Scientist: The target is ubiquitin-fold modifier 1 from Giardia, and its site combines strands with neighbouring loops. The binder is an antibody Fv.

Target: MISQTIPVSDELKEAYLAQKRMIQVKIYKGFDPFYTYHVFNIPEASSTEKVIRLAARAFEIPQLEAVLINSTGDAIVPCQTILDTCRRFGTTLTVAHLKPIIPVVENYEVQAA

Starting binder: VH: QVQLQESGPGLVKPSETLSLTCTVSGFSLINSGIHWVRQAPGKGLEWLGVIFYNGNAYYNTPFTSRLTISVDTSKNQFSLKLSSVTAADTAVYYCARDNPPTIDHWGQGTLVTVSS VL: EIVLTQSPDFQSVTPKEKVTITCRASQSVSDYLHWYQQKPDQSPKLLIKHVSELASGIPSRFSGSGSGTDFTLTINSLEAEDAATYYCQQSSSLPLTFGQGTKLEIK

Computed backbone of the complex, before any changes:
């Protein structure tokens, strides 16, 4: 039996380490007067789409209807990785289930009941 | 820059309906909520309710029968109506922006006096 | 409804001194406790969010601490411009409630 050590390039080492580095993201449930939130500790290379889907599941929001919102209240187009999204928009975010804009003033109390 | 401006009549007669508007600018309305808070002269702050841009509204319990909070997205305006007012409703009324987990920007406030 | 009780109601303070204001909740609010400053004839201004996070533009002489039911706002070296009424506020449950306020005056 012959045992051999295979060299690992610097690029492969860095890719492996990047997948092990974790990022903490706090995500609030949007349009929620109770300020429900979850803290996600995930690999920083994870896709932002995966994080949105995890938050949507936690908040019982349909995943395809979830919108990511930054700390100043703007809906954002997320970056591919959660690391890049957090670098641009911060580590505290909101995921919301947006309804269509209501074109006429109405009392929404009926809908919330 | 975030701006909120309350407006409405300064004097309302007892038993009538108090109507206020809050005009907002400088932030994306589609993602926001607006709180209404009042302060009787020389007294503390009392939370009245919140409405989110999706139209969901939540009211403080004593006001559920008299208070209506609404939004007109075409005018960037939020409205408050408080029916059957008494002298106890005399206060400065504020609208303020929801920014989880707090209320981060307040309007200047408008005084409403209930007097015959 | 969660009642927030502040202490003291009123305090007259010499500039440069340390000021401590407490807020006690009738039940746990976890870390959903915030502080506001209201100067005479002005609207409230967010001072500290989430127990200890300074709001944008707030001087570092302000700090907050506590958890659960007992919270403290500290002003390490009082300045004349800090004369105001201070309110704690909880967002753990509806209705949102404020403390009764603590008025600070300068000697």
């Amino acid at each position: 039996m012959i045992s051999q050590t295979i060299p690992v390039s610097d690029e492969l080492k860095e890719a492996y380490l990047a997948q092990k580095r974790m990022i903490q993201v706090k995500i609030y449930k949007g349009f929620d007067p109770f300020y429900t939130y979850h803290v996600f500790n995930i690999p920083e290379a994870s896709s932002t789409e995966k994080v949105i889907r995890l938050a949507a599941r936690a908040f019982e929001i349909p995943q395809l209807e979830a919108v990511l919102i930054n700390s100043t209240g703007d809906a954002i187009v997320p970056c591919q990785t959660i690391l890049d999204t957090c670098r641009r928009f911060g580590t505290t975010l909101t995921v919301a289930h947006l309804k269509p804009i209501i074109p006429v003033v109405e009392n929404y109390e009926v809908q919330a009941a | 820059q975030v701006q909120l401006q309350e407006s409405g009549p300064g004097l309302v007669k007892p038993s009538e309906t108090l109507s206020l508007t809050c005009t907002v600018s400088g932030f994306s309305l589609i993602n926001s909520g607006i709180h209404w808070v009042r302060q009787a002269p020389g007294k503390g702050l009392e939370w009245l309710g919140v409405i989110f841009y999706n139209g969901n509204a939540y009211y403080n319990t004593p006001f559920t029968s008299r208070l209506t909070i609404s939004v007109d997205t075409s005018k960037n305006q939020f409205s408050l109506k408080l029916s059957s007012v008494t002298a106890a409703d005399t206060a400065v009324y504020y609208c303020a922006r929801d920014n989880p987990p707090t209320i981060d920007h307040w309007g200047q406030g408008t005084l409403v006096t209930v007097s015959s | 409804e969660i009642v927030l009780t502040q202490s003291p109601d009123f305090q007259s303070v010499t500039p440069k001194e340390k000021v401590t204001i407490t807020c006690r909740a009738s039940q746990s609010v976890s870390d959903y406790l915030h502080w506001y400053q209201q100067k005479p004839d002005q609207s409230p201004k967010l001072l500290i969010k989430h127990v200890s996070e300074l709001a944008s533009g707030i001087p570092s002489r302000f700090s907050g601490s506590g958890s659960g039911t007992d919270f403290t706002l500290t002003i390490n070296s009082l300045e004349a411009e800090d004369a105001a009424t201070y309110y704690c506020q909880q967002s753990s449950s509806l209705p949102l409630t404020f403390g009764q306020g603590t008025k600070l005056e300068i000697k």

Colleague: Every structure and effect here is predicted, and none is measured. Numbering is sequential along each chain. Binder residues are marked VH or VL, and unmarked residues belong to the target. Each step is compared with the parent sequence, the best design so far.

Scientist: The first step combines VH S28→H, VH V50→I and VH G55→F. The serine rests against D74, the valine grazes P33, and the glycine has no steady contact. What is the net effect on binding?

Colleague: Essentially none is predicted, so the parent sequence stays. The histidine hydrogen-bonds to D74 and the T72 backbone, and the phenylalanine reaches P103. The binder shifts and VH N99 loses its hydrogen bond, perhaps offsetting those gains.

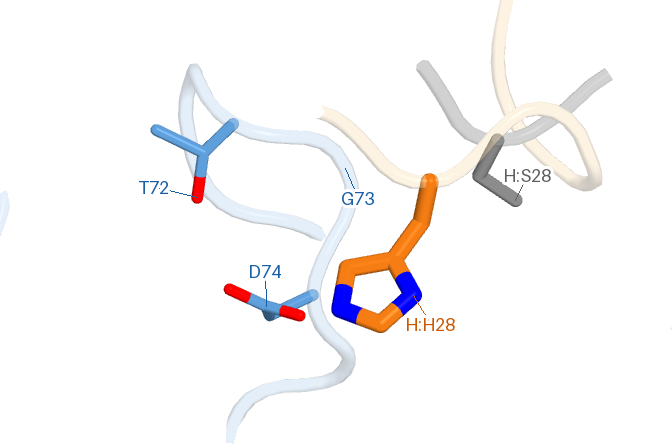
VH S28→H, with the old side chain gray, the new one orange, and target T72, G73 and D74 blue. These views use one predicted model apiece and draw its polar contacts as dashes; the discussion ignores those that don't recur across predictions.

Scientist: VH P101→A replaces a CDR-H3 proline lying against Y28 and Y35. Which binds more strongly, variant or parent sequence?

Colleague: The parent sequence, by prediction. The variant has no reliable placement, so lost packing by the proline ring is only a possible cause.

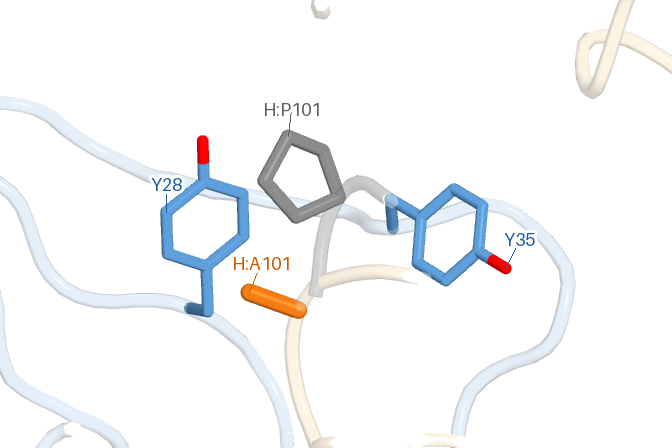
VH P101→A beside target Y28 and Y35.

Scientist: Take VH N54→V, VH R97→L and VL H50→K. The asparagine contacts F31, the arginine brushes T72, and the histidine hydrogen-bonds to K26 and Y28. Might binding be poorer?

Colleague: Yes, poorer binding is expected, and the binder's position is uncertain. A lysine near K26 might be repelled, but no replacement is tested alone.

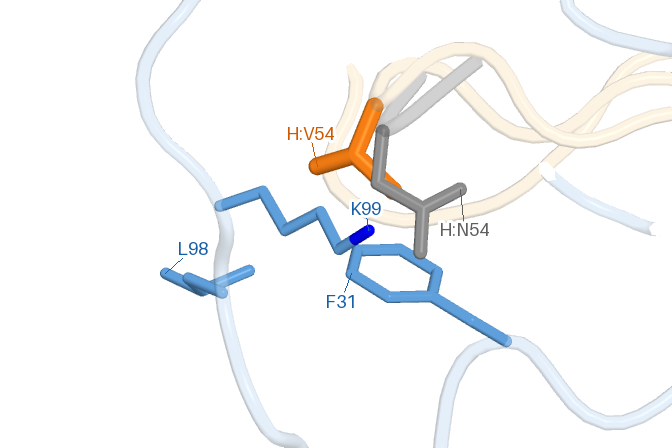
VH N54→V overlaid on the parent sequence's pose, with target F31, L98 and K99.

Scientist: VL L94→G removes a CDR-L3 side chain touching P33 and F34. What is the net effect?

Colleague: No real change is predicted, and it is not kept. Glycine only skims F34, while a shift lets VH R97 bond to the T72 backbone. The leucine's packing seems dispensable here.

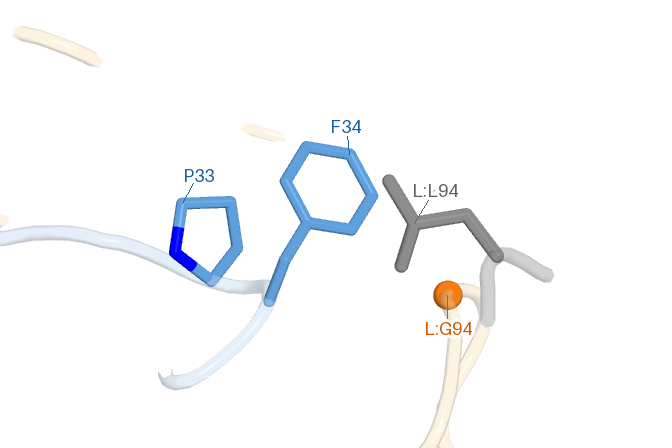
VL L94→G beside target P33 and F34.

Scientist: VH N99→L replaces a CDR-H3 asparagine that hydrogen-bonds to the S71 backbone. How does it rank against the parent sequence?

Colleague: The variant is predicted to bind more strongly and becomes the parent sequence. Leucine settles against T72, and in the shifted complex VH R97 bonds to that residue's backbone while VH S28 leaves D74. Nonpolar packing may suit this loop better, since it avoids stripping water from an amide.

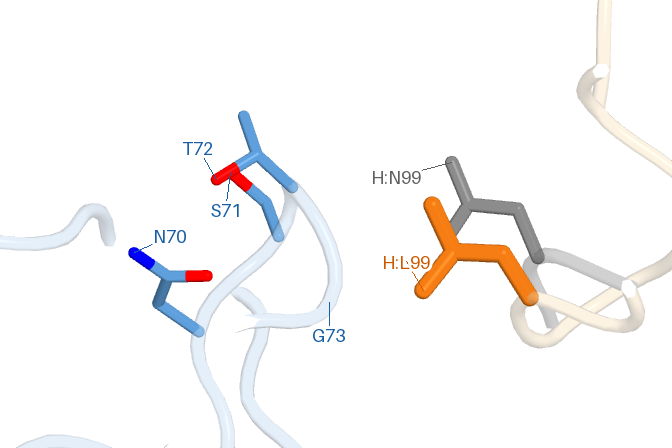
VH N99→L beside target S71, T72 and G73.

Scientist: Now VH D98→Q, VH P101→A and VH T102→G, all in CDR-H3. The aspartate hydrogen-bonds to Y35, the proline contacts Y28, and the threonine grazes Y35. Might this bind more poorly?

Colleague: No, better binding is expected, and all three carry forward. Glutamine bonds to the D32 backbone and lies against Y35, while alanine still meets Y28. The binder moves, losing the T72 contacts and the VH H35 bond to Y35. Removing a negative charge near D32 may help, though the credit cannot be divided. The alanine that hurt alone is accommodated in this setting.

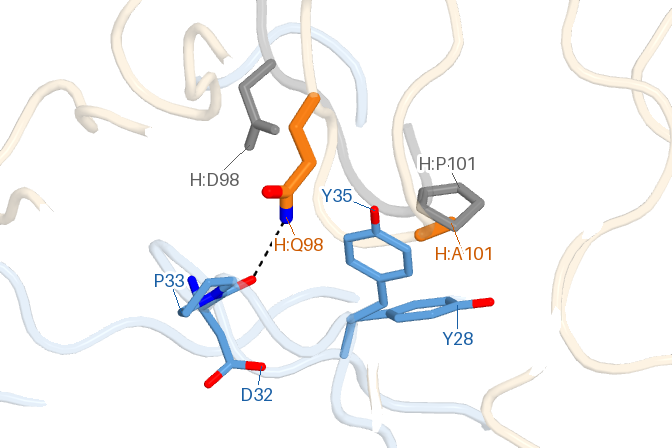
VH D98→Q and VH P101→A beside target Y28, D32, P33 and Y35.

Scientist: VH L29→G changes a CDR-H1 residue with no lasting target contact. What is the net effect?

Colleague: Predicted binding is similar, so leucine stays. Glycine brushes T72 and G73. VH I30 gains a backbone hydrogen bond to G73 as VH N31 loses its packing there, plausibly an even trade.

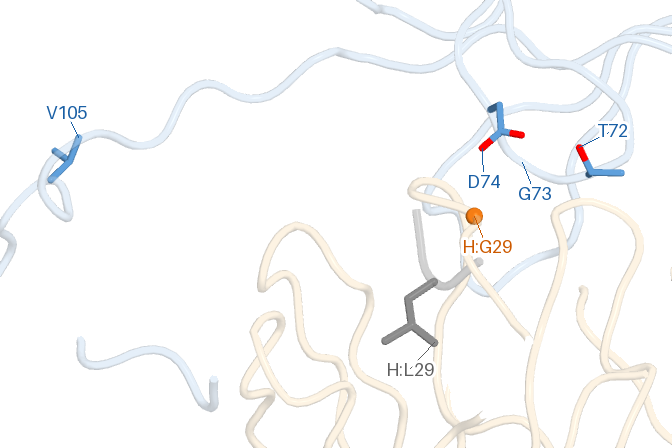
VH L29→G beside target T72, G73 and D74.

Scientist: VL S91→G removes a CDR-L3 serine that bonds to the F34 backbone and nestles against F34 and Y35. Which version binds more strongly?

Colleague: The parent sequence, by a wide predicted margin. The variant cannot be placed reliably, but the serine's hydroxyl and close fit probably help anchor this target loop.

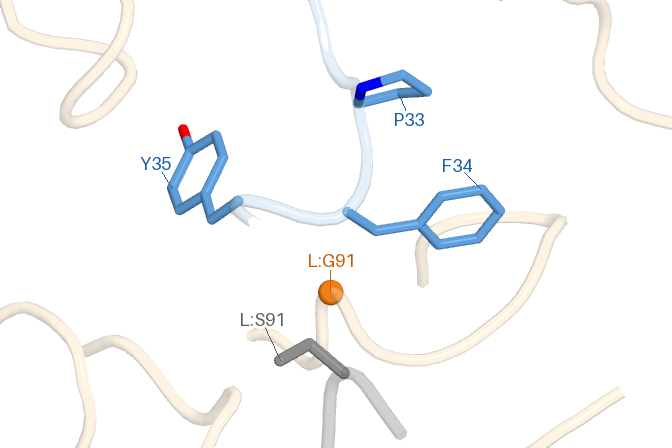
VL S91→G beside target P33, F34 and Y35.

Scientist: VH G102→D adds an acid where glycine lightly touches Y35. Might binding suffer?

Colleague: Yes, it is expected to weaken. Aspartate finds no steady partner. Although Y35 gains other neighbours, it loses a hydrogen bond from VL Q89, and VH P100 leaves Y28. The charge or added bulk may disturb CDR-H3.

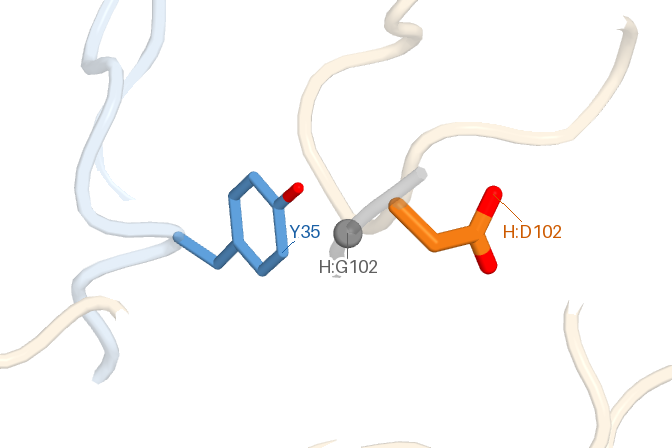
VH G102→D beside target Y35.

Scientist: Consider VH P100→G, VL S91→T and VL L94→G. The proline contacts Y28 and T94, the serine holds F34 and Y35, and the leucine meets F34. What is the net result?

Colleague: A predicted loss in binding. Threonine preserves the serine's contacts, but both glycines make only glancing ones. Since VL L94→G was neutral earlier, losing the proline's packing and rigidity is a plausible, unisolated cause.

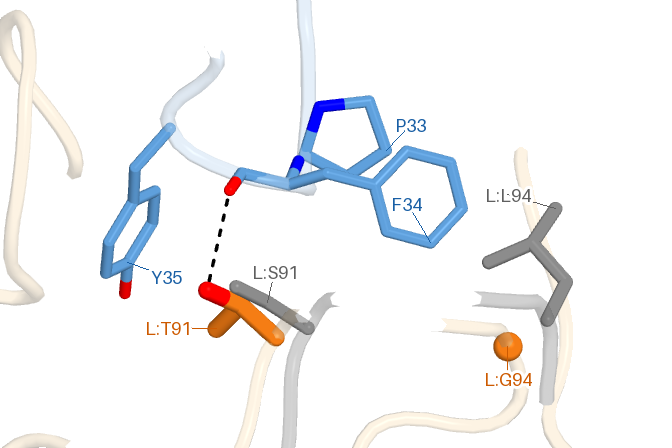
VL S91→T and VL L94→G beside target P33, F34 and Y35.

Scientist: Next come VH G55→T, VH I103→M and VL L94→R. The glycine grazes Y108, the isoleucine grazes Y35, and the leucine rests on F34. How does the variant rank?

Colleague: It is stronger in the predictions and becomes the parent sequence. Threonine adds CDR-H2 packing against F31, methionine still only skims Y35, and arginine keeps contact with F34. A shift brings VH S28 and VH N31 into hydrogen bonds with the G73 backbone, while Y35 loses bonds from VL. The new contacts may outweigh the losses, but no single replacement can be credited.

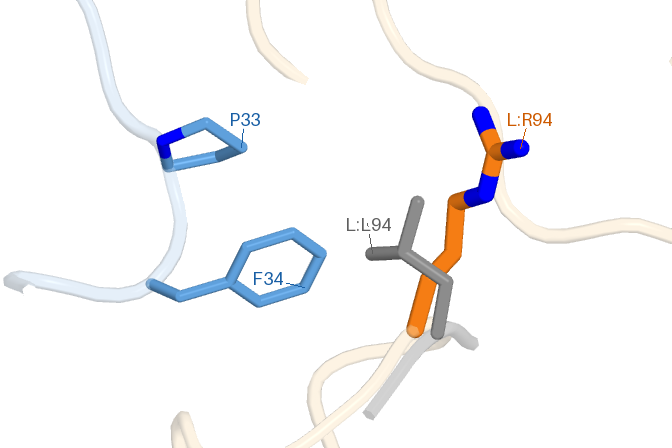
VL L94→R beside target P33 and F34.

Scientist: VH Q98→I replaces the glutamine that bonds to the D32 backbone and touches Y35. Might it bind more poorly?

Colleague: Yes, far poorer binding is expected, with no dependable model of the complex. Isoleucine's branched, nonpolar side chain cannot supply the hydrogen bonding that both aspartate and glutamine offer here, which may explain it.

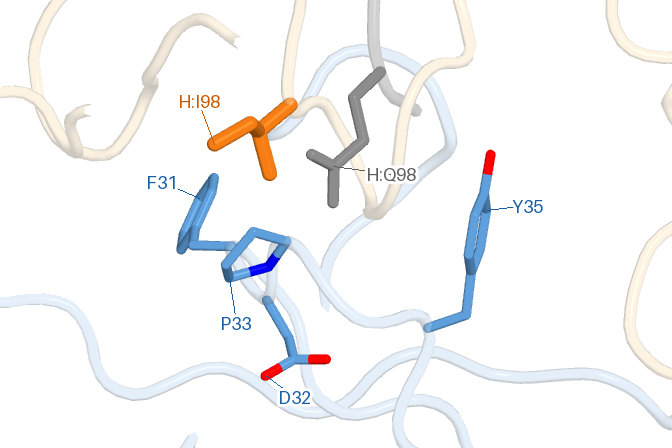
VH Q98→I beside target F31, D32, P33 and Y35.

Scientist: What about VH Q98→Y with VL H34→A and VL E53→F? The glutamine holds D32 and Y35, the histidine contacts Y35, and the glutamate forms a salt bridge with K26. What is the net effect?

Colleague: A large predicted loss, with the new contacts uncertain. Tyrosine may crowd the glutamine's space, alanine offers less packing, and phenylalanine cannot form a salt bridge. Any of these could contribute.

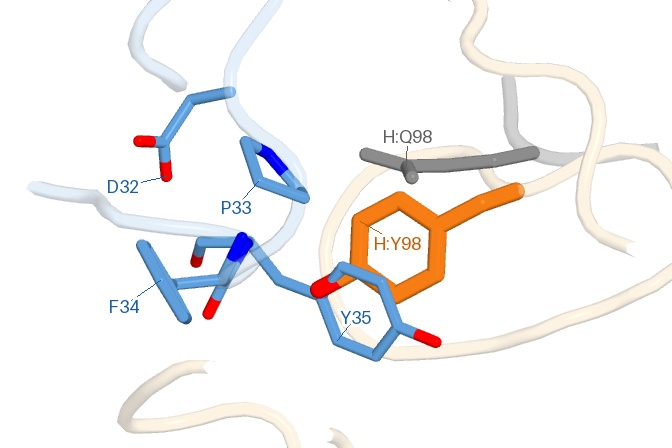
VH Q98→Y overlaid on the parent sequence's pose, with target D32, P33, F34 and Y35.

Scientist: VH L99→E changes the leucine now lying against T72 and G73. Which binds more strongly?

Colleague: The parent sequence is predicted to be far stronger. Glutamate only brushes S71 and T72, VH S28 trades its G73 bond for one to T72, and VL H50 loses its bond to Y28. A charge without a partner probably suits this loop poorly.

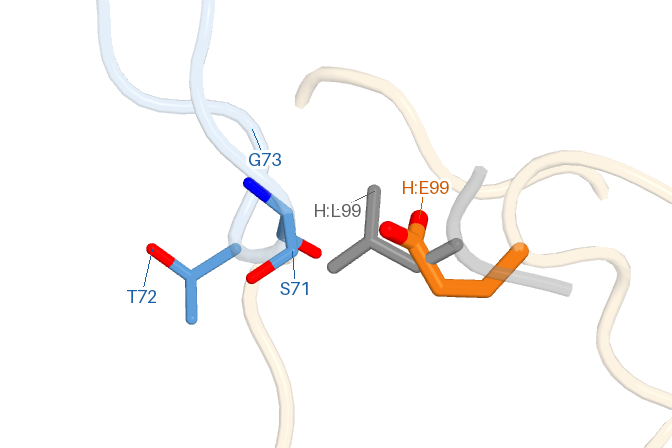
VH L99→E beside target S71, T72 and G73.

Scientist: Take VH S28→T, VL H34→S and VL L96→Y. The serine bonds to the G73 backbone, the histidine meets Y35, and the leucine meets F34. Might binding be weaker?

Colleague: Yes, much weaker binding is expected, and no trustworthy placement emerges. Crowding at F34 or lost support for Y35 could be responsible, though the effects cannot be separated.

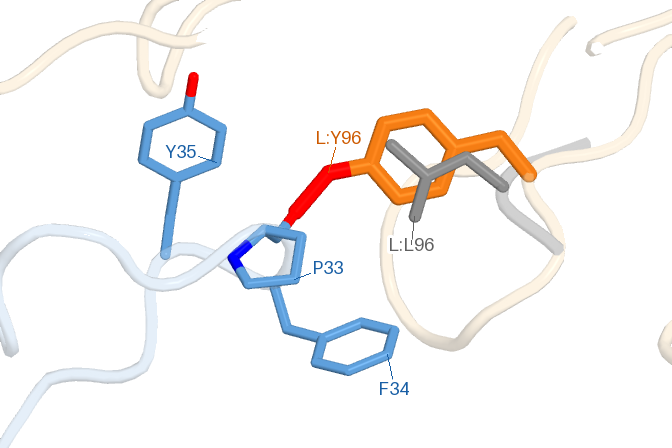
VL L96→Y beside target P33, F34 and Y35.

Scientist: VH F52→L replaces a CDR-H2 ring covering F31, D32 and P33. What is the net effect?

Colleague: A large loss is predicted. Leucine still reaches F31 and P33 but not D32. That modest change hardly explains the size of the drop, though a broad, flat ring may fit this loop better.

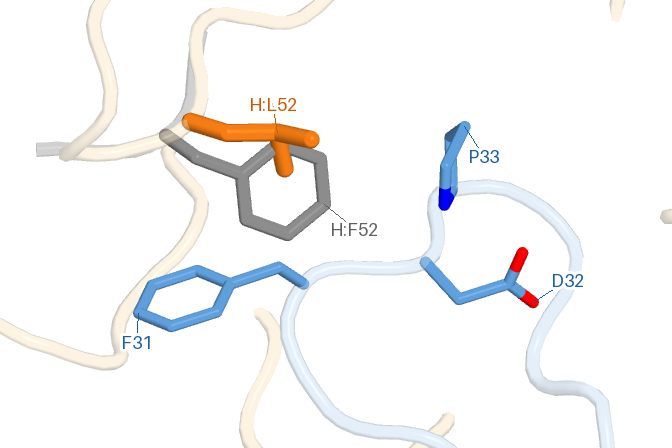
VH F52→L with the earlier binder overlaid on the new pose, beside target F31, D32 and P33.

Scientist: Consider VH I30→S, VH A101→P and VL Y32→R. The isoleucine grazes F31, and the alanine contacts Y28 and Y35. The CDR-L1 tyrosine spans Y35, T36 and Y37, bonding to the Y37 backbone. How does this rank?

Colleague: Predicted binding strongly favors the parent sequence. Serine gains a bond to the G73 backbone and proline keeps the alanine's contacts, but arginine merely skims F34 and T36. Losing the tyrosine is the likeliest cause, though it is not tested alone.

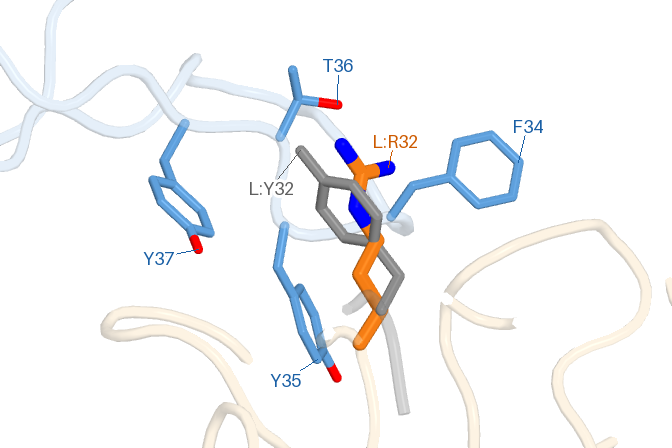
VL Y32→R beside target F34, Y35, T36 and Y37.

Scientist: Which design is best overall?

Colleague: The one carrying VH G55→T, VH D98→Q, VH N99→L, VH P101→A, VH T102→G, VH I103→M and VL L94→R. It is predicted to bind far better than the start, with a confidently modelled interface.

Its sequence: VH: QVQLQESGPGLVKPSETLSLTCTVSGFSLINSGIHWVRQAPGKGLEWLGVIFYNTNAYYNTPFTSRLTISVDTSKNQFSLKLSSVTAADTAVYYCARQLPAGMDHWGQGTLVTVSS VL: EIVLTQSPDFQSVTPKEKVTITCRASQSVSDYLHWYQQKPDQSPKLLIKHVSELASGIPSRFSGSGSGTDFTLTINSLEAEDAATYYCQQSSSRPLTFGQGTKLEIK

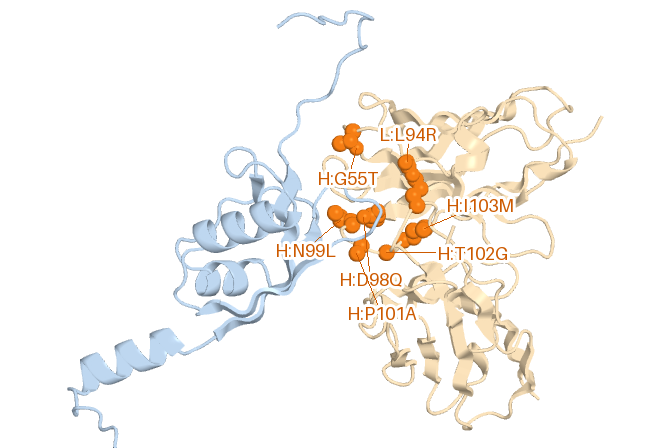
The whole final complex, with the target pale blue, the binder pale orange and side chains that differ from the start as orange spheres.

Scientist: What does this target want from a binder?

Colleague: The predictions favor enclosing the aromatic-rich loop from F31 to Y35 while hydrogen-bonding to its backbone. That means an aromatic ring at VH 52, a polar side chain such as glutamine at VH 98, and a small hydroxyl at VL 91. They also favor nonpolar leucine at VH 99, against T72 and G73.

Less directly, combined replacements support keeping VH P100 against Y28, VL Y32 and VL H34 around Y35, VL L96 against F34, VL H50 bonded to Y28, and VL E53 paired with K26. VL 94 appears more tolerant. The predictions disfavor acids at VH 99 and VH 102, a branched nonpolar residue at VH 98, and trimming VH F52 or VL S91.